Scientist: The target is the molybdopterin synthase sulfur carrier subunit from Halieaceae.

Target sequence: MIKVLFFGQVRELLGCDEKRIPFDSASADLDGLQAVLCADGGDAWREVLQQENMIRAVNQEVASGNPPLTDGDEVAFFPPVTGG

Starting minibinder: SVRQEMARVRTDIRRVKRVIKRKKKMIAAAKAKIAREGRRPASVAYLRDFQRILRQLLLFLQQQKNNLALLERGLAAGGDNNPAAIREYKRLRQ

Modelled complex:
């Protein structure tokens, strides 16, 4: 299982504090995990998660590009913040 | 309830502070590498990206502190059951 956390307005827009996703070939990297979340949540989740400048973190470390995931990883989505 | 939203915002603050701490450590390491090995274009670009991300995390942190202050005022004005304060908080969280 991968634990997914949603911060700030991401949490509020999705109505979801956290979600658990099975670790398998579909969720084996960060982009794959995000695709699973969007497929499960539909257009509303795609609109939120595919925002430009979304900050993604794996195990409390901001991800560069598309890192692989392992079972038990914690993934977090932070909303982009622009001046206001 | 107002207190429930405050607890969620406090949790966000605590968690993003840990991410900020890790990014600051990465920035210090990137600067040390440049000092040891010289200013390569790729190394400078890497550092600039880390600094851009840190600025975004610090803005997020400040926004959550502002949100907490807003909710604290709502609690003081109307107590824990204050739908108007909750609506205002949710409207401004962008």
């Amino acid at each position: 299982m991968i634990k997914v956390l949603f911060f700030g307005q991401v949490r509020e827009l999705l109505g979801c504090d956290e979600k658990r996703i099975p670790f398998d070939s579909a969720s084996a990297d960060l982009d794959g995990l995000q695709a699973v979340l969007c497929a499960d949540g539909g257009d509303a989740w795609r609109e939120v998660l595919q925002q430009e400048n979304m900050i993604r973190a794996v195990n409390q470390e901001v991800a560069s590009g598309n890192p692989p995931l392992t079972d038990g990883d914690e993934v977090a989505f932070f909303p982009p913040v622009t001046g206001g | 309830s107002v207190r429930q939203e405050m607890a969620r915002v406090r949790t966000d603050i605590r968690r993003v502070k840990r991410v900020i701490k890790r990014k600051k450590k990465m920035i210090a390491a990137a600067k040390a590498k440049i000092a040891r090995e010289g200013r390569r274009p790729a190394s400078v670009a890497y550092l600039r990206d880390f600094q851009r991300i840190l600025r975004q995390l610090l803005l997020f942190l400040q926004q959550q502190k502002n949100n907490l202050a807003l909710l604290e005022r709502g609690l003081a004005a109307g107590g824990d059951n204050n739908p108007a304060a909750i609506r205002e908080y949710k409207r401004l969280r962008q």

Colleague: Every structure and binding outcome here is a computer prediction rather than a measurement.

Scientist: The first round combines D12N, M26G and K90M in the binder. What happens?

Colleague: Predicted affinity decreases, so the starting design remains our reference. Asp12, on binder helix 1, rests against target Phe7, hydrogen-bonds to the Gly8 backbone and forms a salt bridge with Arg11. Binder Met26 and Lys90 only graze target Glu61 and Glu12, respectively. Losing the aspartate's charge is a plausible cause, but the variant has no reliable modelled pose, and the three effects can't be separated.

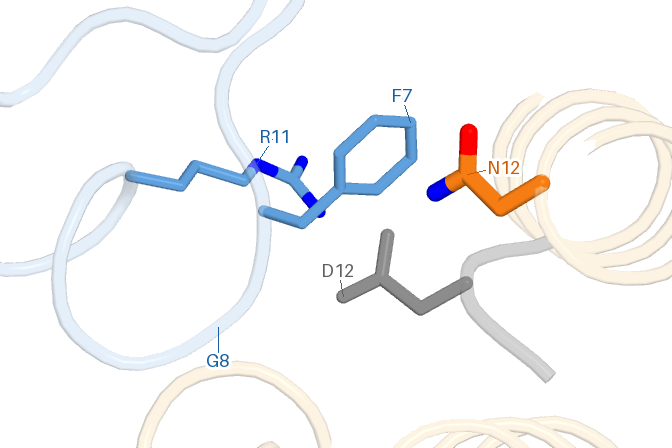
D12N beside target Phe7, Gly8 and Arg11, with the old side chain in gray, the new one in orange and target residues in blue. Throughout, dashed lines are the polar contacts of just the one model drawn; some don't hold up in repeat predictions, and the text doesn't count them.

Scientist: What about F60M, on helix 2?

Colleague: It is predicted to be damaging. The binder's Phe60 ring lies against target Phe7, Gly8, Phe78, Pro79 and Val81. Methionine's placement is uncertain, but a flexible chain probably covers this nonpolar patch less well than a flat ring.

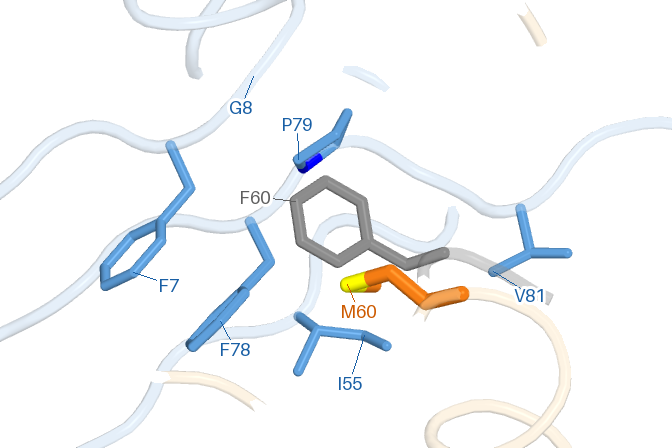
F60M with target Phe7, Gly8, Ile55, Phe78, Pro79 and Val81.

Scientist: And V19N, on helix 1?

Colleague: Predicted affinity decreases sharply. Binder Val19 nestles against target Gln60 and Phe78. No dependable pose emerges for asparagine, though I suspect its polar amide is costly to bury where valine's methyl groups sit.

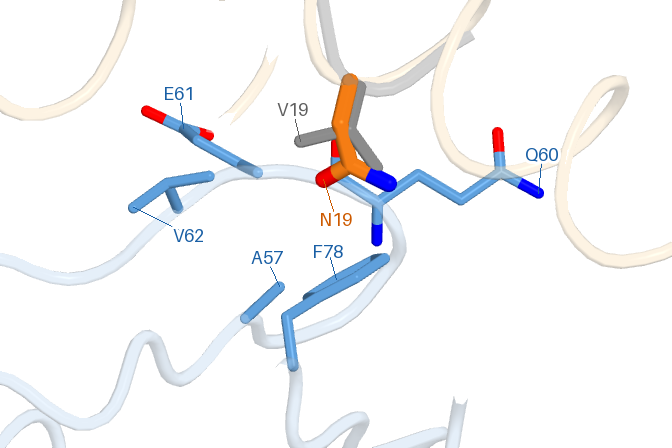
V19N near target Ala57, Gln60, Val62 and Phe78.

Scientist: How does L57Y fare?

Colleague: It is predicted to destabilize the complex severely. Leu57, on binder helix 2, only brushes target Ile55 and Val62, and the variant can't be placed with confidence, so the contacts don't explain the size of the loss. The bulkier tyrosine may crowd the interface or the binder's own helices.

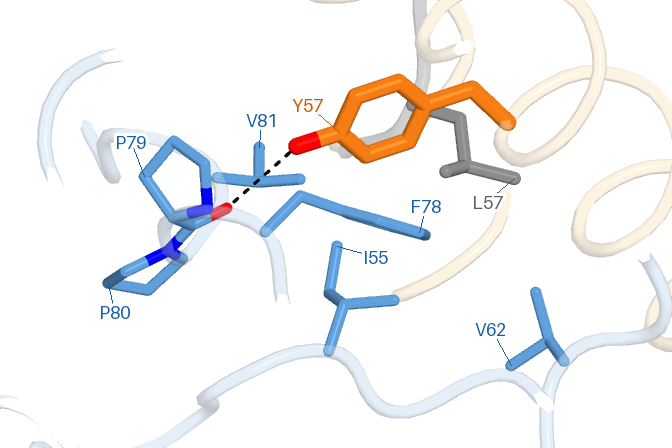
L57Y among target Ile55, Val62, Phe78 and Val81.

Scientist: What does R15Y do on helix 1?

Colleague: Predicted affinity increases greatly, and this becomes the reference. Binder Arg15 touches target Phe7 but puts its positive charge near Lys3. Tyrosine keeps the Phe7 contact, extends across target Leu5, Gln60, Glu74, Ala76 and Phe78, and hydrogen-bonds to Glu74. The likely benefits are relief from repulsion and a ring that covers the target's strands, anchored by its hydroxyl.

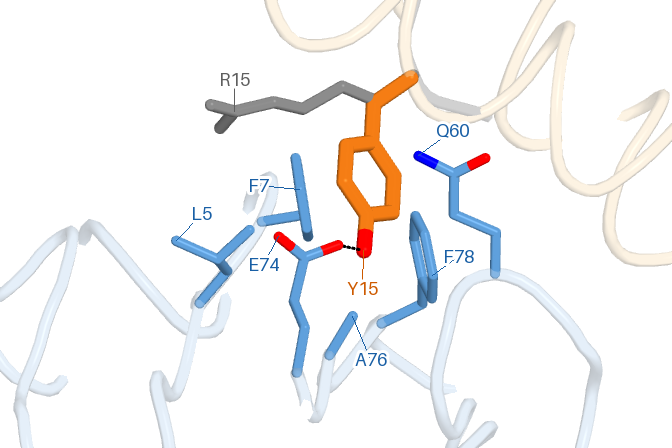
R15Y with target Leu5, Phe7, Gln60, Glu74, Ala76 and Phe78.

Scientist: From that reference, what comes of Y15W, Q56E and F60V together?

Colleague: The set is predicted to be highly damaging, and it yields no trustworthy pose. Tryptophan lacks the hydroxyl that binder Tyr15 offers target Glu74. Valine is much smaller than the binder's Phe60, and glutamate puts a charge where Gln56 skims target Ile55 and Val81. Any of these could contribute.

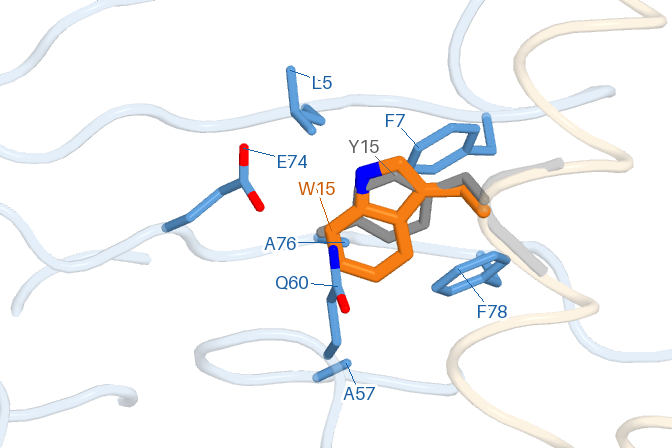
Y15W amid target Leu5, Phe7, Gln60, Glu74 and Phe78.

Scientist: Suppose F60M comes with R18M and R22K?

Colleague: That is predicted to destabilize the complex. On binder helix 1, Met18 and Lys22 both retain the arginines' contact with target Gln60, and Lys22 adds a hydrogen bond to the Asn59 backbone. Binder Met60 touches target Ile55, Phe78 and Val81 but gives up Phe7, Gly8 and Pro79. Since F60M was unfavorable alone, it is a reasonable suspect, though its companions' effects are unknown.

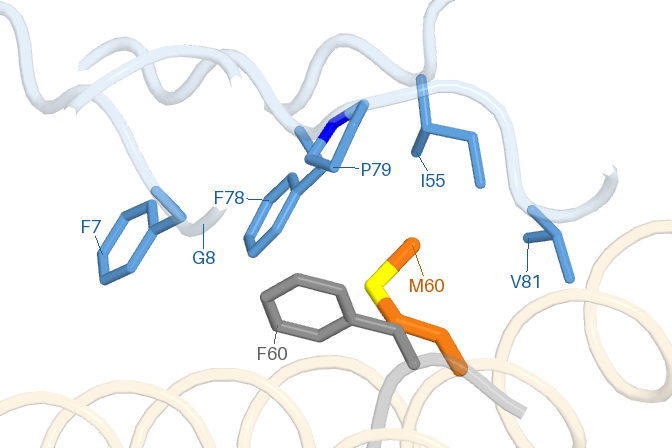
F60M shown with target Phe7, Gly8, Ile55, Phe78, Pro79 and Val81.

Scientist: What about a polar residue there, with F60Q?

Colleague: There is a large decrease in predicted affinity. Glutamine hydrogen-bonds to the backbone of target Pro79 but loses the ring's packing against Phe7, Gly8, Phe78 and Pro79. The bond seems poor compensation for leaving that hydrophobic surface uncovered.

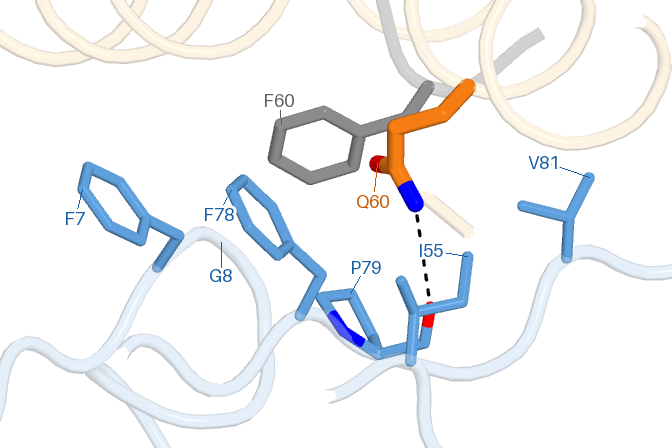
F60Q beside target Phe7, Gly8, Phe78 and Pro79.

Scientist: Back on helix 1, how does V19Y compare?

Colleague: It is predicted to be very damaging. Tyrosine keeps valine's contacts with target Gln60 and Phe78 and adds Ala57. However, binder Tyr15, a helical turn away, loses its packing against target Gln60 and Glu74, along with the Glu74 hydrogen bond. The new ring apparently displaces its neighbor, so a replacement can gain contacts while the interface suffers.

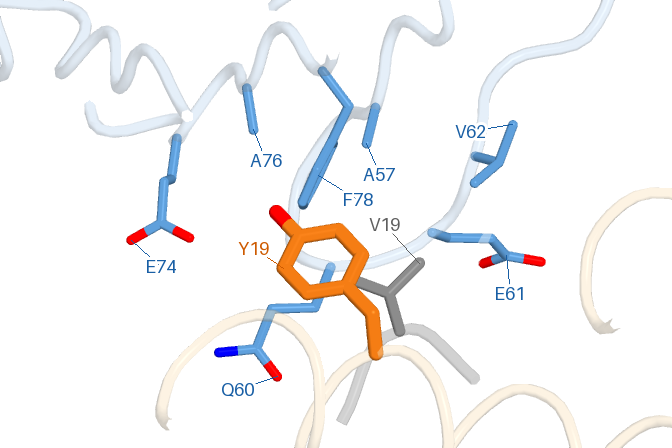
V19Y with target Ala57, Gln60, Glu74 and Phe78.

Scientist: And a larger ring at binder position 60, F60W?

Colleague: Predicted affinity decreases. Tryptophan still meets target Phe7, Phe78 and Pro79 and reaches Val81, but the Gly8 contact disappears. Binder Arg8 also ends up near the like charge of target Arg11. Being aromatic appears insufficient, and phenylalanine's shape probably matters too.

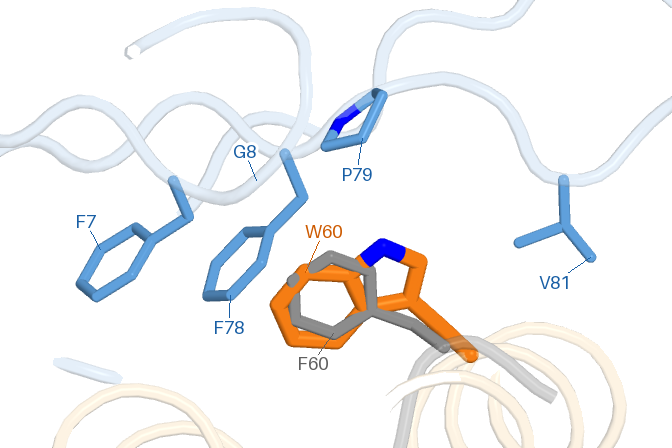
F60W against target Phe7, Gly8, Phe78, Pro79 and Val81.

Scientist: What does the round with V16L show?

Colleague: The replacement is predicted to be tolerated, with no clear gain, so the reference keeps valine. Either side chain reaches from binder helix 1 to target Phe78, suggesting room for a little extra hydrophobic bulk. Binder Val19 loses touch with Phe78 here, at no apparent net cost.

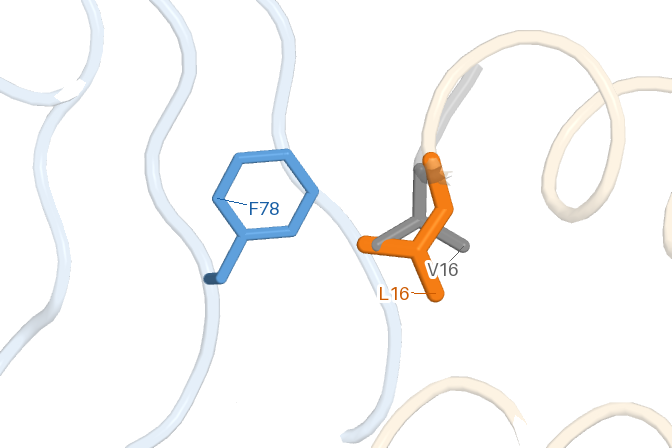
V16L next to target Phe78.

Scientist: How about D12E?

Colleague: Predicted affinity is essentially unchanged, and Asp12 stays. The longer glutamate preserves the contact with target Phe7 and the salt bridge to Arg11. It also hydrogen-bonds to the Gly8 backbone, which aspartate doesn't do in the current reference. Either acid seems able to serve this site.

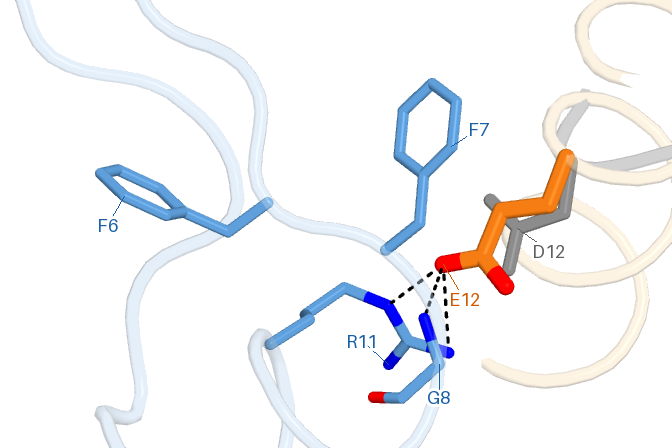
D12E with target Phe6, Phe7, Gly8 and Arg11.

Scientist: Further along helix 1, what is the effect of K23T?

Colleague: It is predicted to be advantageous, and it joins Tyr15 in the reference. Lysine leans on target Val62, whereas the shorter threonine hardly reaches it. Meanwhile, binder Phe50 settles against Val62, and binder Arg18 gains a hydrogen bond to target Gln60. Threonine's own contacts don't account for the gain, but removing the long lysine may let other residues fit better.

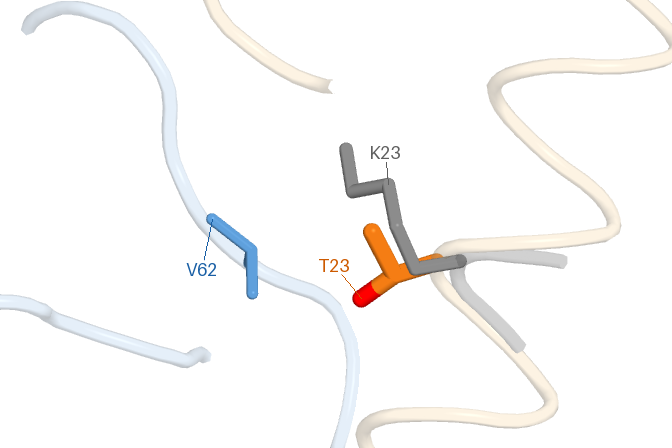
K23T beside target Val62.

Scientist: What happens with R93Q, on helix 3?

Colleague: It is predicted to stabilize the complex and is carried forward. Binder Arg93 forms a salt bridge with target Glu12. Glutamine gives that up but stays against Glu12, and its backbone hydrogen-bonds to target Gln9. Hydrogen bonds also appear from binder Tyr89 to target Arg11 and from binder Asp12 to the target's Gly8 backbone. Together these may outweigh the lost charge pair.

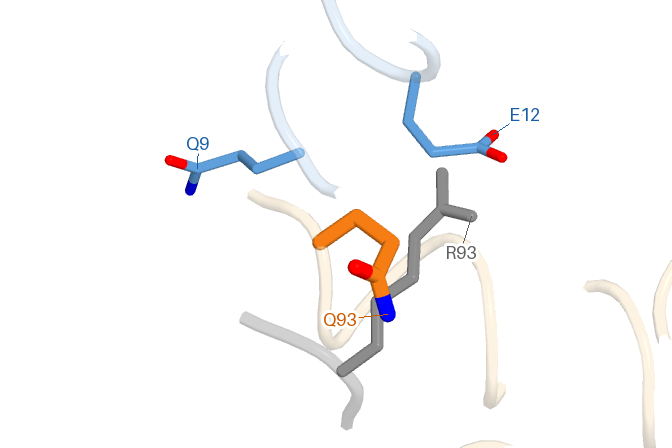
R93Q with target Gln9 and Glu12, the old binder superimposed on the new pose.

Scientist: And D12I in this reference?

Colleague: Predicted affinity decreases steeply. Isoleucine still touches target Phe7, but it can make neither the salt bridge with Arg11 nor the hydrogen bond to Gly8. Binder Tyr89 also loses its hold on target Glu12. Since glutamate is tolerated, the acidic group looks like the important feature at binder position 12.

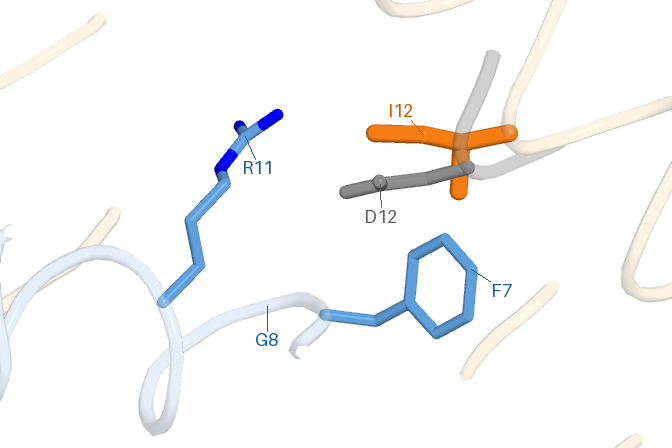
D12I near target Phe7, Gly8 and Arg11.

Scientist: What do E5Y, R8A and F50V do in combination?

Colleague: Predicted affinity increases, and all three enter the reference. On binder helix 1, Glu5 sits near the similarly charged target Glu12, whereas tyrosine packs against it. Binder Arg8 lies against target Arg11, which alanine scarcely touches. On helix 2, valine loosens Phe50's contacts with target Val62 and Ser64, while binder Tyr46 picks up Ser64. Reduced charge repulsion could explain the gain, despite a lost salt bridge between binder Lys90 and target Glu12, but no replacement can be credited individually.

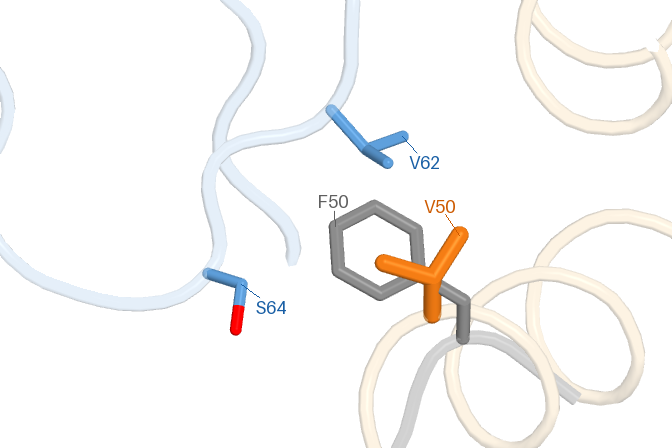
F50V with target Val62 and Ser64.

Scientist: Which design comes out best overall?

Colleague: That latest reference, carrying E5Y, R8A, R15Y, K23T, F50V and R93Q. Its predicted affinity is far above the starting design's, and its interface is modelled with confidence.

Its sequence is: SVRQYMAAVRTDIRYVKRVIKRTKKMIAAAKAKIAREGRRPASVAYLRDVQRILRQLLLFLQQQKNNLALLERGLAAGGDNNPAAIREYKRLQQ

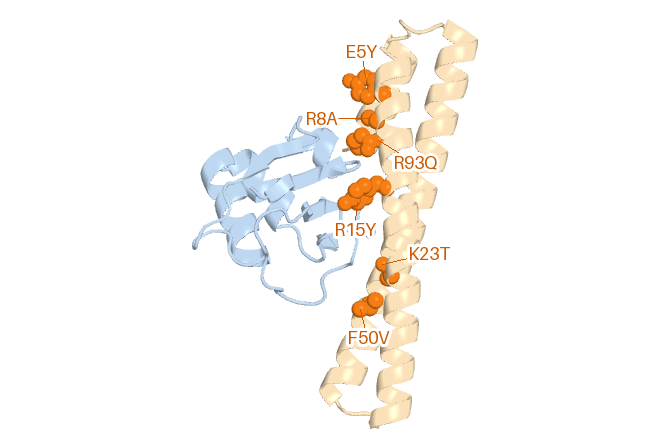
The whole final complex, with the target in pale blue, the binder in pale orange and side chains that differ from the start as orange spheres.

Scientist: So what does this target want from a binder?

Colleague: The predictions favor covering the surface around target Phe7 and Phe78 with well-fitted rings. That means tyrosine at binder position 15, where it also hydrogen-bonds to target Glu74, and phenylalanine at 60, where methionine, glutamine and tryptophan all fall short. Binder position 12 should be acidic, to pair with target Arg11. Modest hydrophobic side chains suit the supporting binder positions: valine or leucine at 16, valine at 19 and leucine at 57.

Around the edge, the predictions favor threonine at binder position 23, glutamine at 93, and Tyr5, Ala8 and Val50 as a set. They argue against tyrosine at 19 or 57, a polar amide at 19 or 60, and removing the acid at 12. They also suggest keeping like charges away from target Lys3, Arg11 and Glu12.